Target, a Wilnyevirus phage protein or possibly one domain of it: MYTVEDVERAITAKYSAYSSEFYDCMEGRPNREYYLPALDEFAEFVKSYQPEDSGEQWILFKVGGQYFRKYGYYNSWDSPEWDGRLVEVIPREVTVIKYIDKD

Starting binder, an antibody Fv: VH: EVQLVESGGGVVQPGGSLRLSCVASGFALIVYDMNWVRQAPGKGLEWVAFVRAFEDDKYYAESVRGRFTISRDDSKNTVFLQMDSLRPEDTAIYYCAKGRKRTIHRPRDGVLAHWGQGTLVTVSS VL: QSALTQPASVSGSPGQSITISCTGTTSDVGILNYLSWYQQHPGKAPKAIIFDVSKRRSGISNRFSGSKFGNTASLTISGLQAEDEADYYCAAQTENYHTLFGGGTKVTVL

A model of the two together, with the target as the first chain:
């Protein structure tokens, strides 16, 4: 069971020059496992969101049996920063109402 | 503060070789497509070579195919251009240029977002 | 190769608008959807100003605009100023990941 702080420290320890490299590599090559030595765990991509031009972005990944989402700002021109919060999230089934054409 | 600093230019005789380096700072190189572009004195821009993020693929202008080799060492944040069998028409300022970040949302990018200051290569007898 | 054709020069008076064309062949129409524009002042490296046909780089004046019709892209500079005097290049990446540059256009402010 890892805290958000445990995960952040593990990422920074491995990607000490540019911690954003971890998130950028995962989004660019999502079909790989990303080893975090400080936790002895592999991080795995789940999904990400990127606005069309600019705005809040996020990446969702799995470490052990836990899920984490990292937030940041995306700009289609500049190198995006992963300068937002890291939070633990849990998978939940939710029901949504959608309005569709009657025919 | 993205910076690209090219080096390795100089004067060389026809048939000679040079190796150019481009050291990147302010970002992790591995997720960016990287380019070499040259400009002969008084002339326009000519694309030379391209290496994709994660070193997936390499592409060359026809004028340099078989003579030039682009490579990257992401652990040193450096891109290289090995130039062999140099000709007088290779005389130019050579620029290193960075693409935009490669993501699953933009798997292709041809924009040359940031440029270095260039390094001069002169091929003359 | 012979991919993108630009006029050799364009001039205008301060405060006026000018347009620089960038014309590909009929087979180039698809790659022009990803066209970018670069400004180069004498002795300086090029700088990207417009990408994806019409999107301005952050920090670029809204006096610069880009558009495309058919196999011709256009860069328009409105409110022309002395600092706009430079060389301008269009470029697009082909399906084979080669980048084609136009021949460049020298803009003169009269």
């Amino acid at each position: 069971m890892y805290t958000v702080e445990d995960v952040e420290r593990a990422i920074t320890a491995k990607y000490s020059a540019y911690s954003s490299e971890f998130y950028d590599c995962m989004e660019g090559r999502p079909n790989r496992e990303y080893y975090l030595p400080a936790l002895d765990e592999f991080a795995e991509f789940v999904k990400s969101y990127q606005p069309e031009d600019s705005g809040e972005q996020w990446i969702l990944f799995k470490v052990g049996g836990q899920y984490f989402r990292k937030y940041g700002y995306y700009n289609s021109w500049d190198s995006p920063e992963w300068d937002g919060r890291l939070v633990e999230v849990i998978p939940r089934e939710v029901t949504v109402i959608k309005y569709i054409d009657k025919d | 503060e993205v910076q690209l600093v090219e080096s390795g230019g100089g004067v060389v005789q026809p048939g000679g070789s040079l190796r150019l380096s481009c050291v990147a700072s302010g970002f992790a190189l591995i997720v960016y497509d990287m380019n070499w572009v040259r400009q002969a004195p008084g002339k326009g821009l000519e694309w030379v070579a391209f290496v994709r993020a994660f070193e997936d693929d390499k592409y060359y202008a026809e004028s340099v195919r078989g003579r030039f080799t682009i490579s990257r060492d992401d652990s040193k944040n450096t891109v290289f251009l090995q130039m062999d069998s140099l000709r007088p028409e290779d005389t130019a300022i050579y620029y290193c240029a960075k693409g935009r970040k490669r993501t699953i949302h933009r798997p292709r990018d041809g924009v040359l977002a940031h440029w270095g200051q260039g390094t001069l290569v002169t091929v003359s007898s | 190769q012979s991919a993108l054709t630009q006029p050799a020069s364009v001039s205008g008076s301060p405060g006026q608008s000018i347009t620089i064309s960038c014309t590909g062949t009929t087979s180039d129409v698809g790659i022009l959807n990803y066209l970018s524009w670069y400004q180069q002042h004498p002795g300086k490296a090029p700088k990207a100003i417009i990408f994806d046909v019409s999107k301005r780089r952050s920090g670029i004046s809204n006096r610069f605009s880009g558009s495309k019709f058919g196999n011709t892209a256009s860069l328009t500079i409105s409110g022309l100023q002395a600092e706009d005097e430079a060389d301008y290049y269009c470029a697009a990446q082909t399906e084979n990941y080669h980048t084609l540059f136009g021949g460049g256009t020298k803009v003169t402010v009269l």

The site spanned a helix (E21 to G28), strand residues including S48 and Y74, and loops bearing Y18, R29 and W77. The heavy chain's CDR-H1 and CDR-H2 lay along the helix, CDR-H3 reached toward the strands, and both chains met W77.

Binder residues carry H: or L: for the heavy or light chain, target residues have no prefix, and numbering is sequential along each chain. All structures and binding effects were computed, not measured. Each mutant was built on and compared with the baseline, the best design so far.

## Mutant 1

With H:F27W and L:R57L, the binder was predicted to bind less tightly. In CDR-H1, tryptophan gave up the phenylalanine's faint contact with Y18. In CDR-L2, leucine lay against W77 as arginine had, but H:A113 lost that ring. Either substitution could have been responsible.

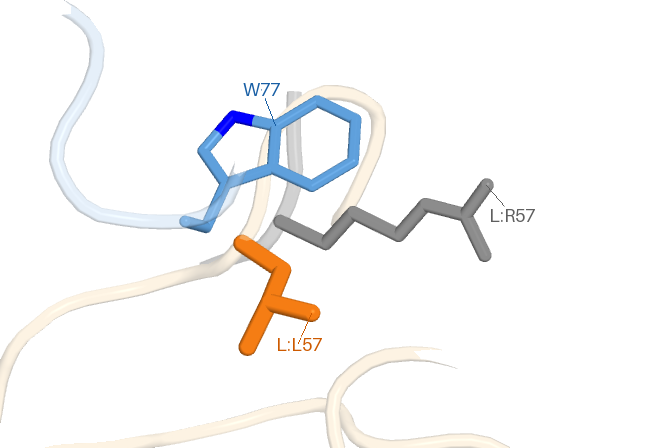
L:R57L beside W77, with the old side chain gray, the new one orange and the target blue. In every panel, a dashed line is a polar contact in that particular model; the text counts only contacts that most of the models share.

## Mutant 2

H:F54W with H:V111L was unfavorable for predicted binding. The larger CDR-H2 ring kept C25, G28 and R29 and added D24 and a backbone hydrogen bond with R29, while leucine in CDR-H3 settled against W77. Contacts with E21, E27 and P80 disappeared elsewhere, perhaps outweighing these gains.

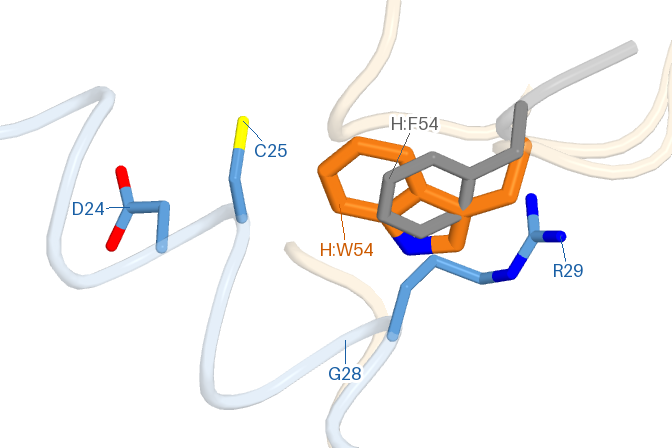
H:F54W with D24, C25, G28 and R29.

## Mutant 3

With L:S58M, computed binding came out about equal to the baseline. This CDR-L2 position merely exchanged a glancing contact with W77 for one with N75. H:K101 lost P80 and H:I104 its backbone hydrogen bond with E27, at no evident cost.

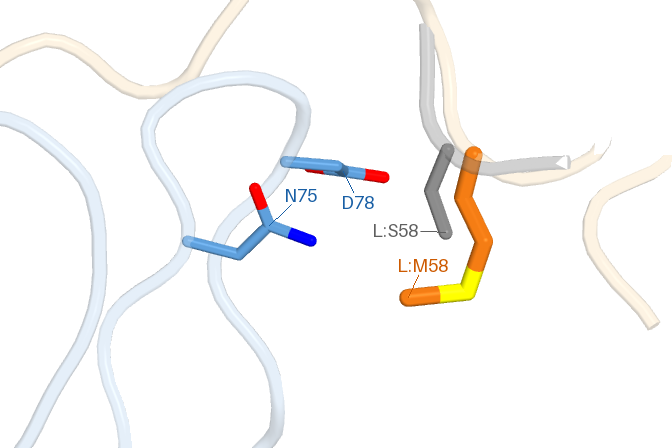
L:S58M with N75 and D78.

## Mutant 4

Together, H:G26Y and L:K55E decreased the binder's predicted affinity. Tyrosine in CDR-H1 lost the glycine's backbone hydrogen bond with Y18. In CDR-L2, the lysine's salt bridge to D53 gave way to two neighboring negative charges. Both were plausible penalties.

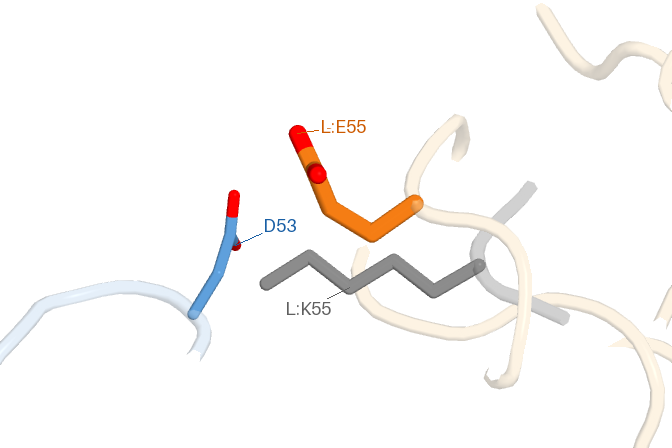
L:K55E beside D53.

## Mutant 5

For H:V31I with L:R57M, modelled binding deteriorated sharply. The valine had rested on helix residues D24 and C25, and the arginine on W77. The mutant could not be placed reliably on the target, so its contacts offered no explanation.

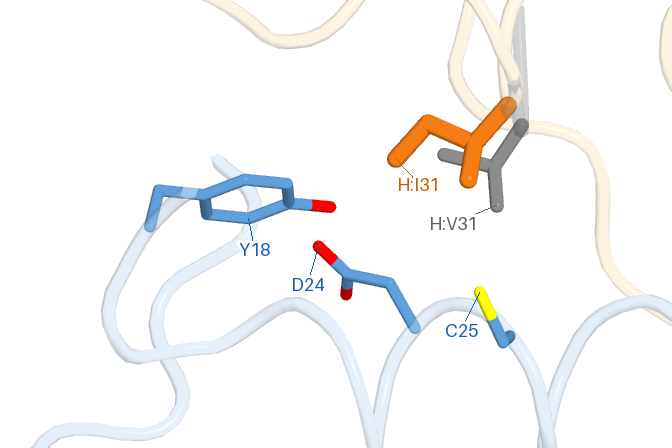
H:V31I with Y18, D24 and C25.

## Mutant 6

With L:R57A, the binder was predicted to bind more tightly, and this mutant became the baseline. Alanine still touched W77, suggesting that a methyl group served the indole ring better than a long, flexible, charged chain. H:T103 also traded packing on E27 for a hydrogen bond to Q50.

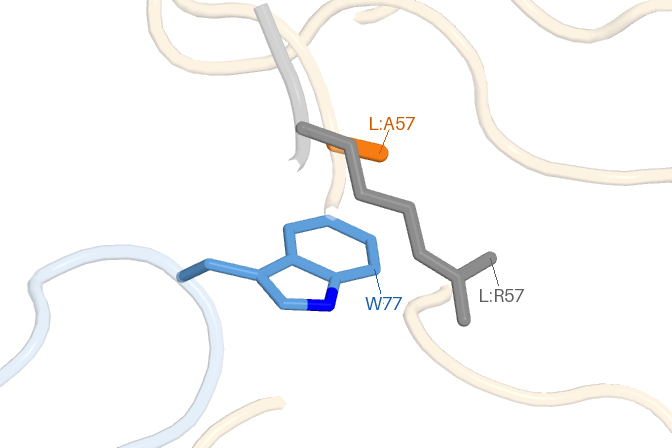
L:R57A beside W77.

## Mutant 7

L:V29I with L:L32F was favorable for predicted binding, and both were carried forward. Neither CDR-L1 position held a stable target contact before or after, so the effect was presumably indirect. H:R106 gained a hydrogen bond to the S76 backbone, L:S58 closed on W77, and H:T103 returned from Q50 to E27.

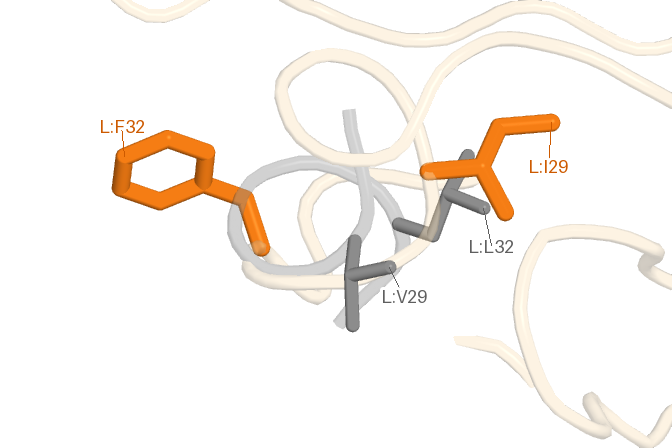
L:V29I and L:L32F, with the old binder laid onto the new pose and no target residue near enough to draw.

## Mutant 8

With H:T103I and H:H105E, computed binding came out weaker than the baseline. In CDR-H3, isoleucine left E27 and only grazed Q50 and Y74. Glutamate lost the histidine's hydrogen bond to S48 and packing on Q50, possibly repelled by the acidic E27. Between them, H:I104 let go of E27 and P30.

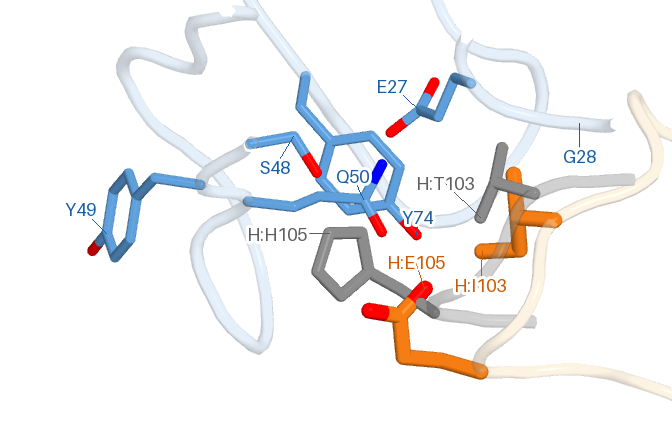
H:T103I and H:H105E with E27, G28, S48, Y49, Q50 and Y74.

## Mutant 9

The combination of H:F54K and L:S58L greatly decreased predicted affinity. Phenylalanine had covered C25, G28 and R29, whereas lysine only brushed the like-charged R29. Leucine kept the serine's contact with W77. CDR-H1 lost contacts with Y18 and E21 and gained others at G28 and R29, suggesting a slip along the helix.

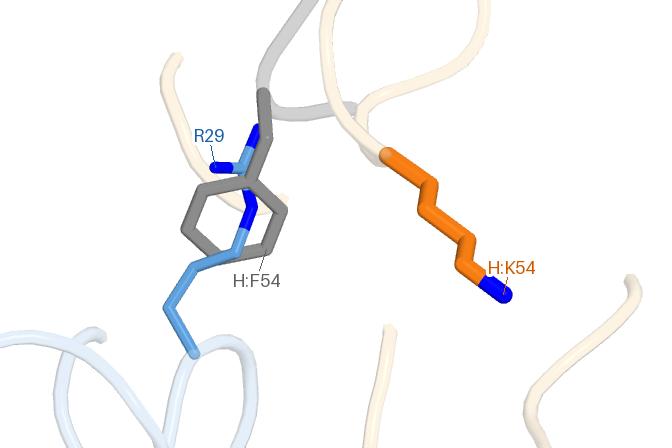
H:F54K beside R29, with the old binder laid onto the new pose.

## Mutant 10

For H:H105Y with H:V111L, modelled binding improved, and the pair entered the baseline. Tyrosine retained the histidine's contacts with S48 and Q50, packed against E27, and added hydrogen bonds to the backbone of S48 and Y49. Leucine touched W77 as valine now did, while H:I104 lost packing on E27 and F45. The richer contacts pointed to tyrosine, although the two substitutions were not separated here.

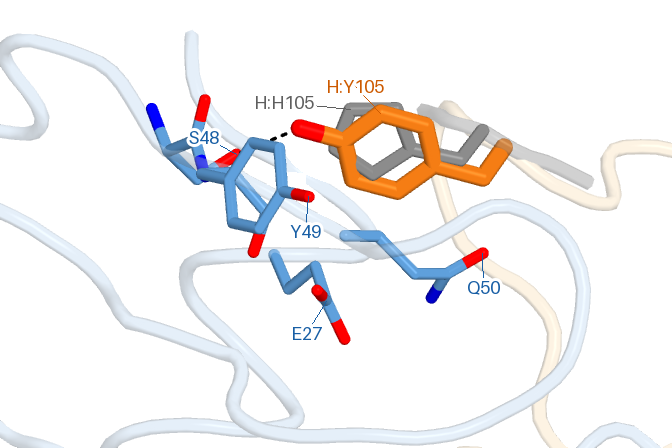
H:H105Y with E27, S48, Y49 and Q50.

## Mutant 11

With H:D56G and H:G99N, the binder was predicted to bind about as tightly, and neither was kept. The CDR-H2 aspartate's initial salt bridge to R29 had already lapsed, and neither position engaged the target steadily before or after.

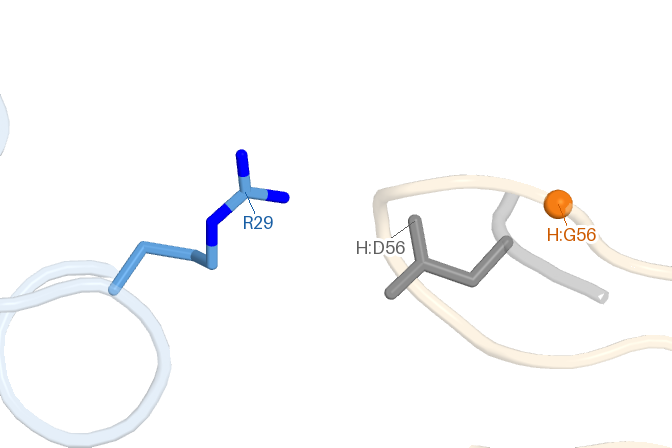
H:D56G near R29.

## Mutant 12

H:Y105F was unfavorable for predicted binding. Phenylalanine still packed against S48, Y49 and Q50, but the hydrogen bonds and the E27 contact were gone. Since only a hydroxyl had been removed, that group probably anchored the ring to this polar strand edge.

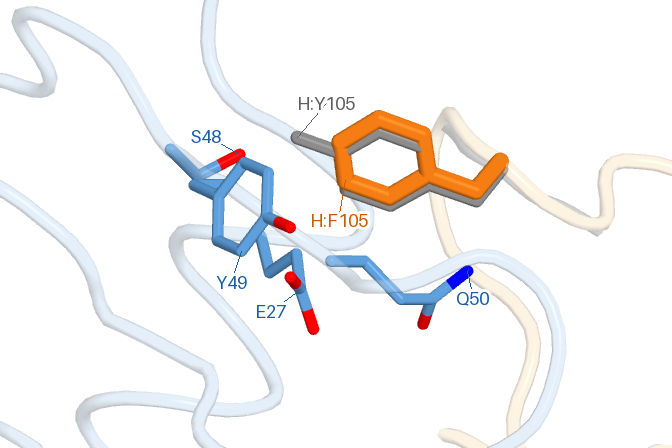
H:Y105F with E27, S48, Y49 and Q50.

## Mutant 13

With L:A57I, computed binding came out far weaker than the baseline. Isoleucine still touched W77, but the framework residue L:A48 no longer did, and a new salt bridge from H:K101 to E27 did not compensate. The branched side chain probably crowded the ring, consistent with the setbacks in mutants carrying leucine or methionine here.

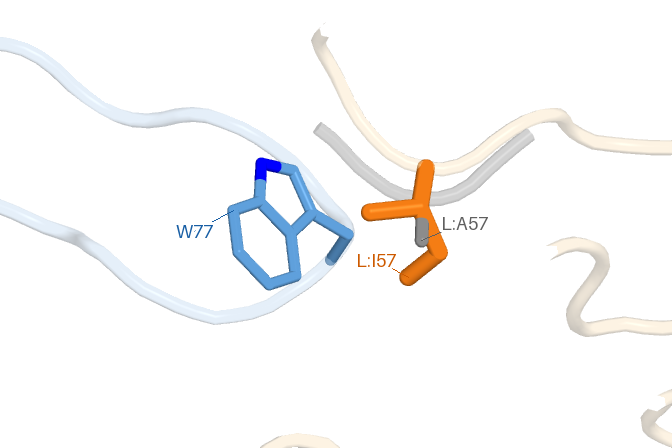
L:A57I beside W77.

## Mutant 14

H:G99N and L:I31L together did not appreciably alter predicted affinity and were not retained. The CDR-H3 asparagine just reached D78, and the CDR-L1 position stayed clear of the target. H:R100 gained packing on D78 while H:F54 lost C25.

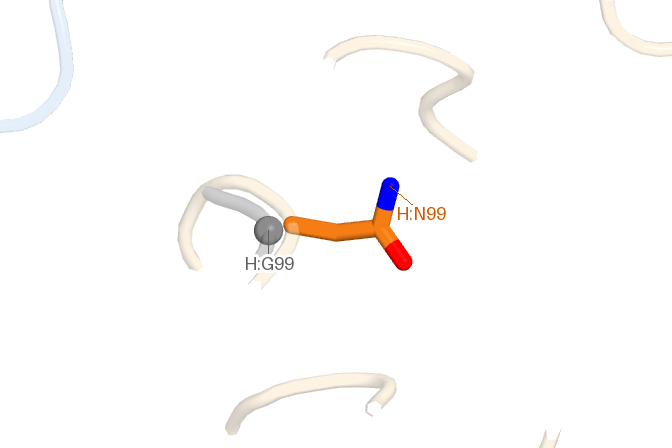
H:G99N, with no target residue near enough to draw.

## Mutant 15

For H:F54R with H:A113G, modelled binding deteriorated greatly. Arginine formed a backbone hydrogen bond with R29 but abandoned the phenylalanine's packing, and CDR-H1 lost contacts with Y18, E21 and C25. Glycine removed a CDR-H3 methyl group from W77. Both parts of the interface thus lost nonpolar contact, a likely cause.

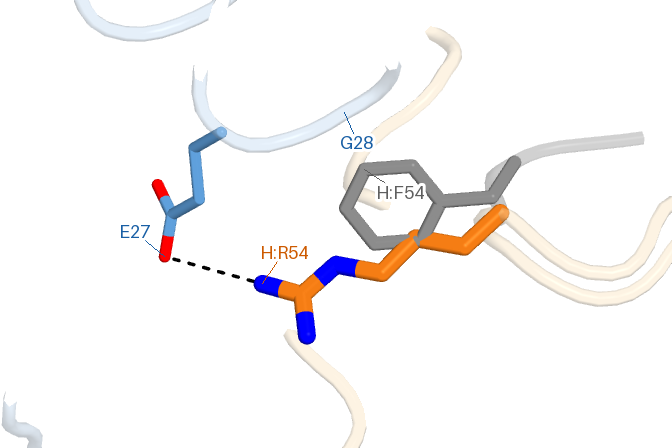
H:F54R with E27 and G28, the old binder laid onto the new pose.

## Mutant 16

With L:I31L alone, the binder was predicted to bind about as tightly, and the baseline stood. Neither isomer made lasting contact with the target, so little was at stake.

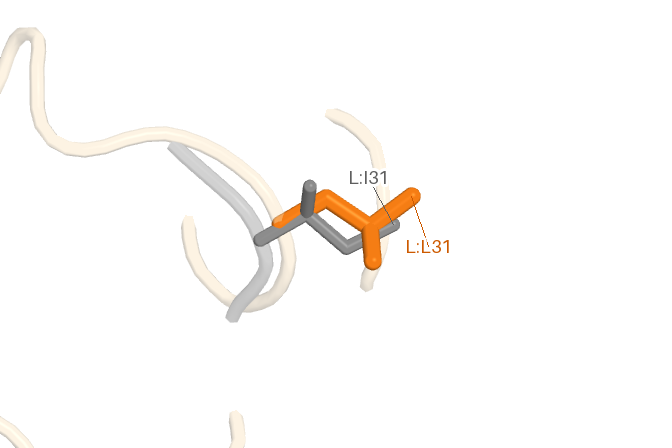
L:I31L, with no target residue near enough to draw.

## Mutant 17

H:V31H with H:F54Q was strongly unfavorable for predicted binding. Two nonpolar side chains that had shared C25 became polar, and no dependable pose emerged. Loss of hydrophobic cover on the helix was a possible reason, though no contacts could confirm it.

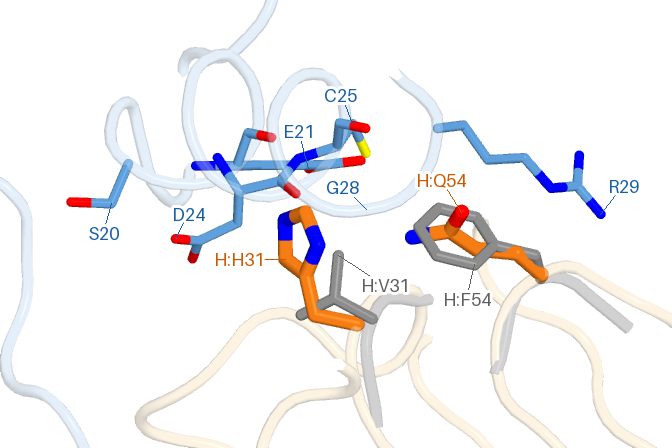
H:V31H and H:F54Q with E21, D24, C25, G28 and R29, the mutant laid onto the earlier design's pose.

## Mutant 18

With H:Y105T and H:R106L, computed binding came out far weaker than the baseline. Threonine hydrogen-bonded to Q50 but seemed too short to reproduce the tyrosine's network. Leucine could not replace the arginine's hydrogen bonds to Y74 and the S76 backbone. H:T103 gained Q50, while H:I104 lost its backbone bond with E27.

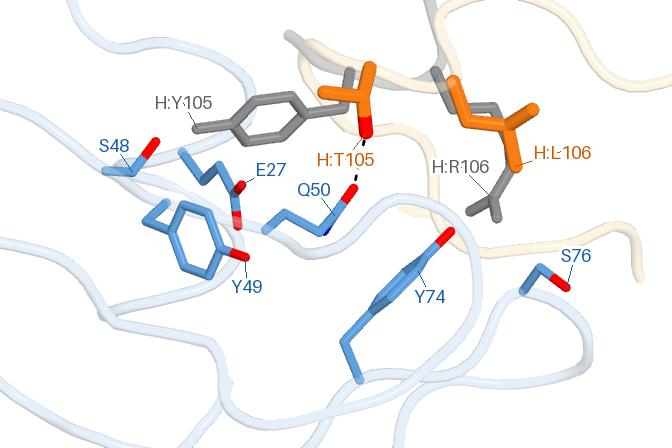
H:Y105T and H:R106L with E27, S48, Y49, Q50, Y74 and S76.

## The resulting design

Mutant 10 was the best overall, carrying L:V29I, L:L32F, L:R57A, H:H105Y and H:V111L. It was predicted to bind far better than the starting Fv, with moderate confidence in the modelled interface.

Final sequence: VH: EVQLVESGGGVVQPGGSLRLSCVASGFALIVYDMNWVRQAPGKGLEWVAFVRAFEDDKYYAESVRGRFTISRDDSKNTVFLQMDSLRPEDTAIYYCAKGRKRTIYRPRDGLLAHWGQGTLVTVSS VL: QSALTQPASVSGSPGQSITISCTGTTSDIGIFNYLSWYQQHPGKAPKAIIFDVSKRASGISNRFSGSKFGNTASLTISGLQAEDEADYYCAAQTENYHTLFGGGTKVTVL

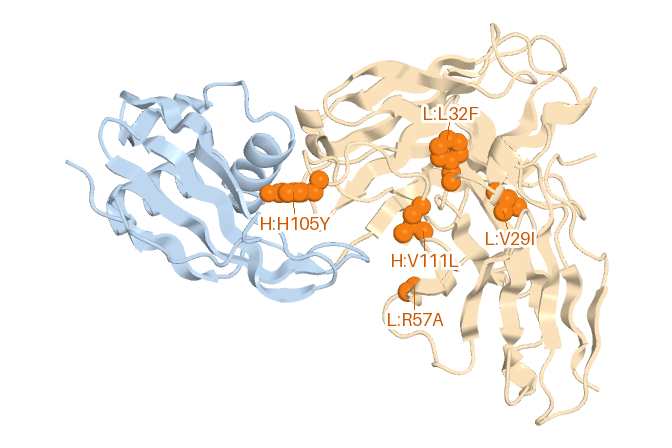
The final complex, with the target pale blue, the binder pale orange and side chains differing from the start as orange spheres.

The predictions favored three areas of contact. Around W77, they favored close, largely nonpolar packing from L:A48, L:F51, L:A57, H:L111 and H:A113. The clearest preference was for a small side chain at L:57, where alanine outperformed both arginine and isoleucine.

At S48, Y49 and Q50, they favored an aromatic ring with a hydroxyl, supplied by H:Y105. Beside it, H:R106 donated hydrogen bonds to Y74 and S76, and H:I104 paired backbones with E27.

Along the helix, they favored keeping compact H:V31 and aromatic H:F54 over C25, with H:K101 paired to D24 and H:G26 bonded to Y18. Every mutant altering H:31 or H:54 fared worse, although each also carried a second substitution. Away from the target, L:I29 and L:F32 were favored as a pair.

The predictions argued against bulk at L:57 and loss of the H:Y105 hydroxyl and, less directly, against polar or charged residues at H:54 and acidic residues at H:105 or facing D53.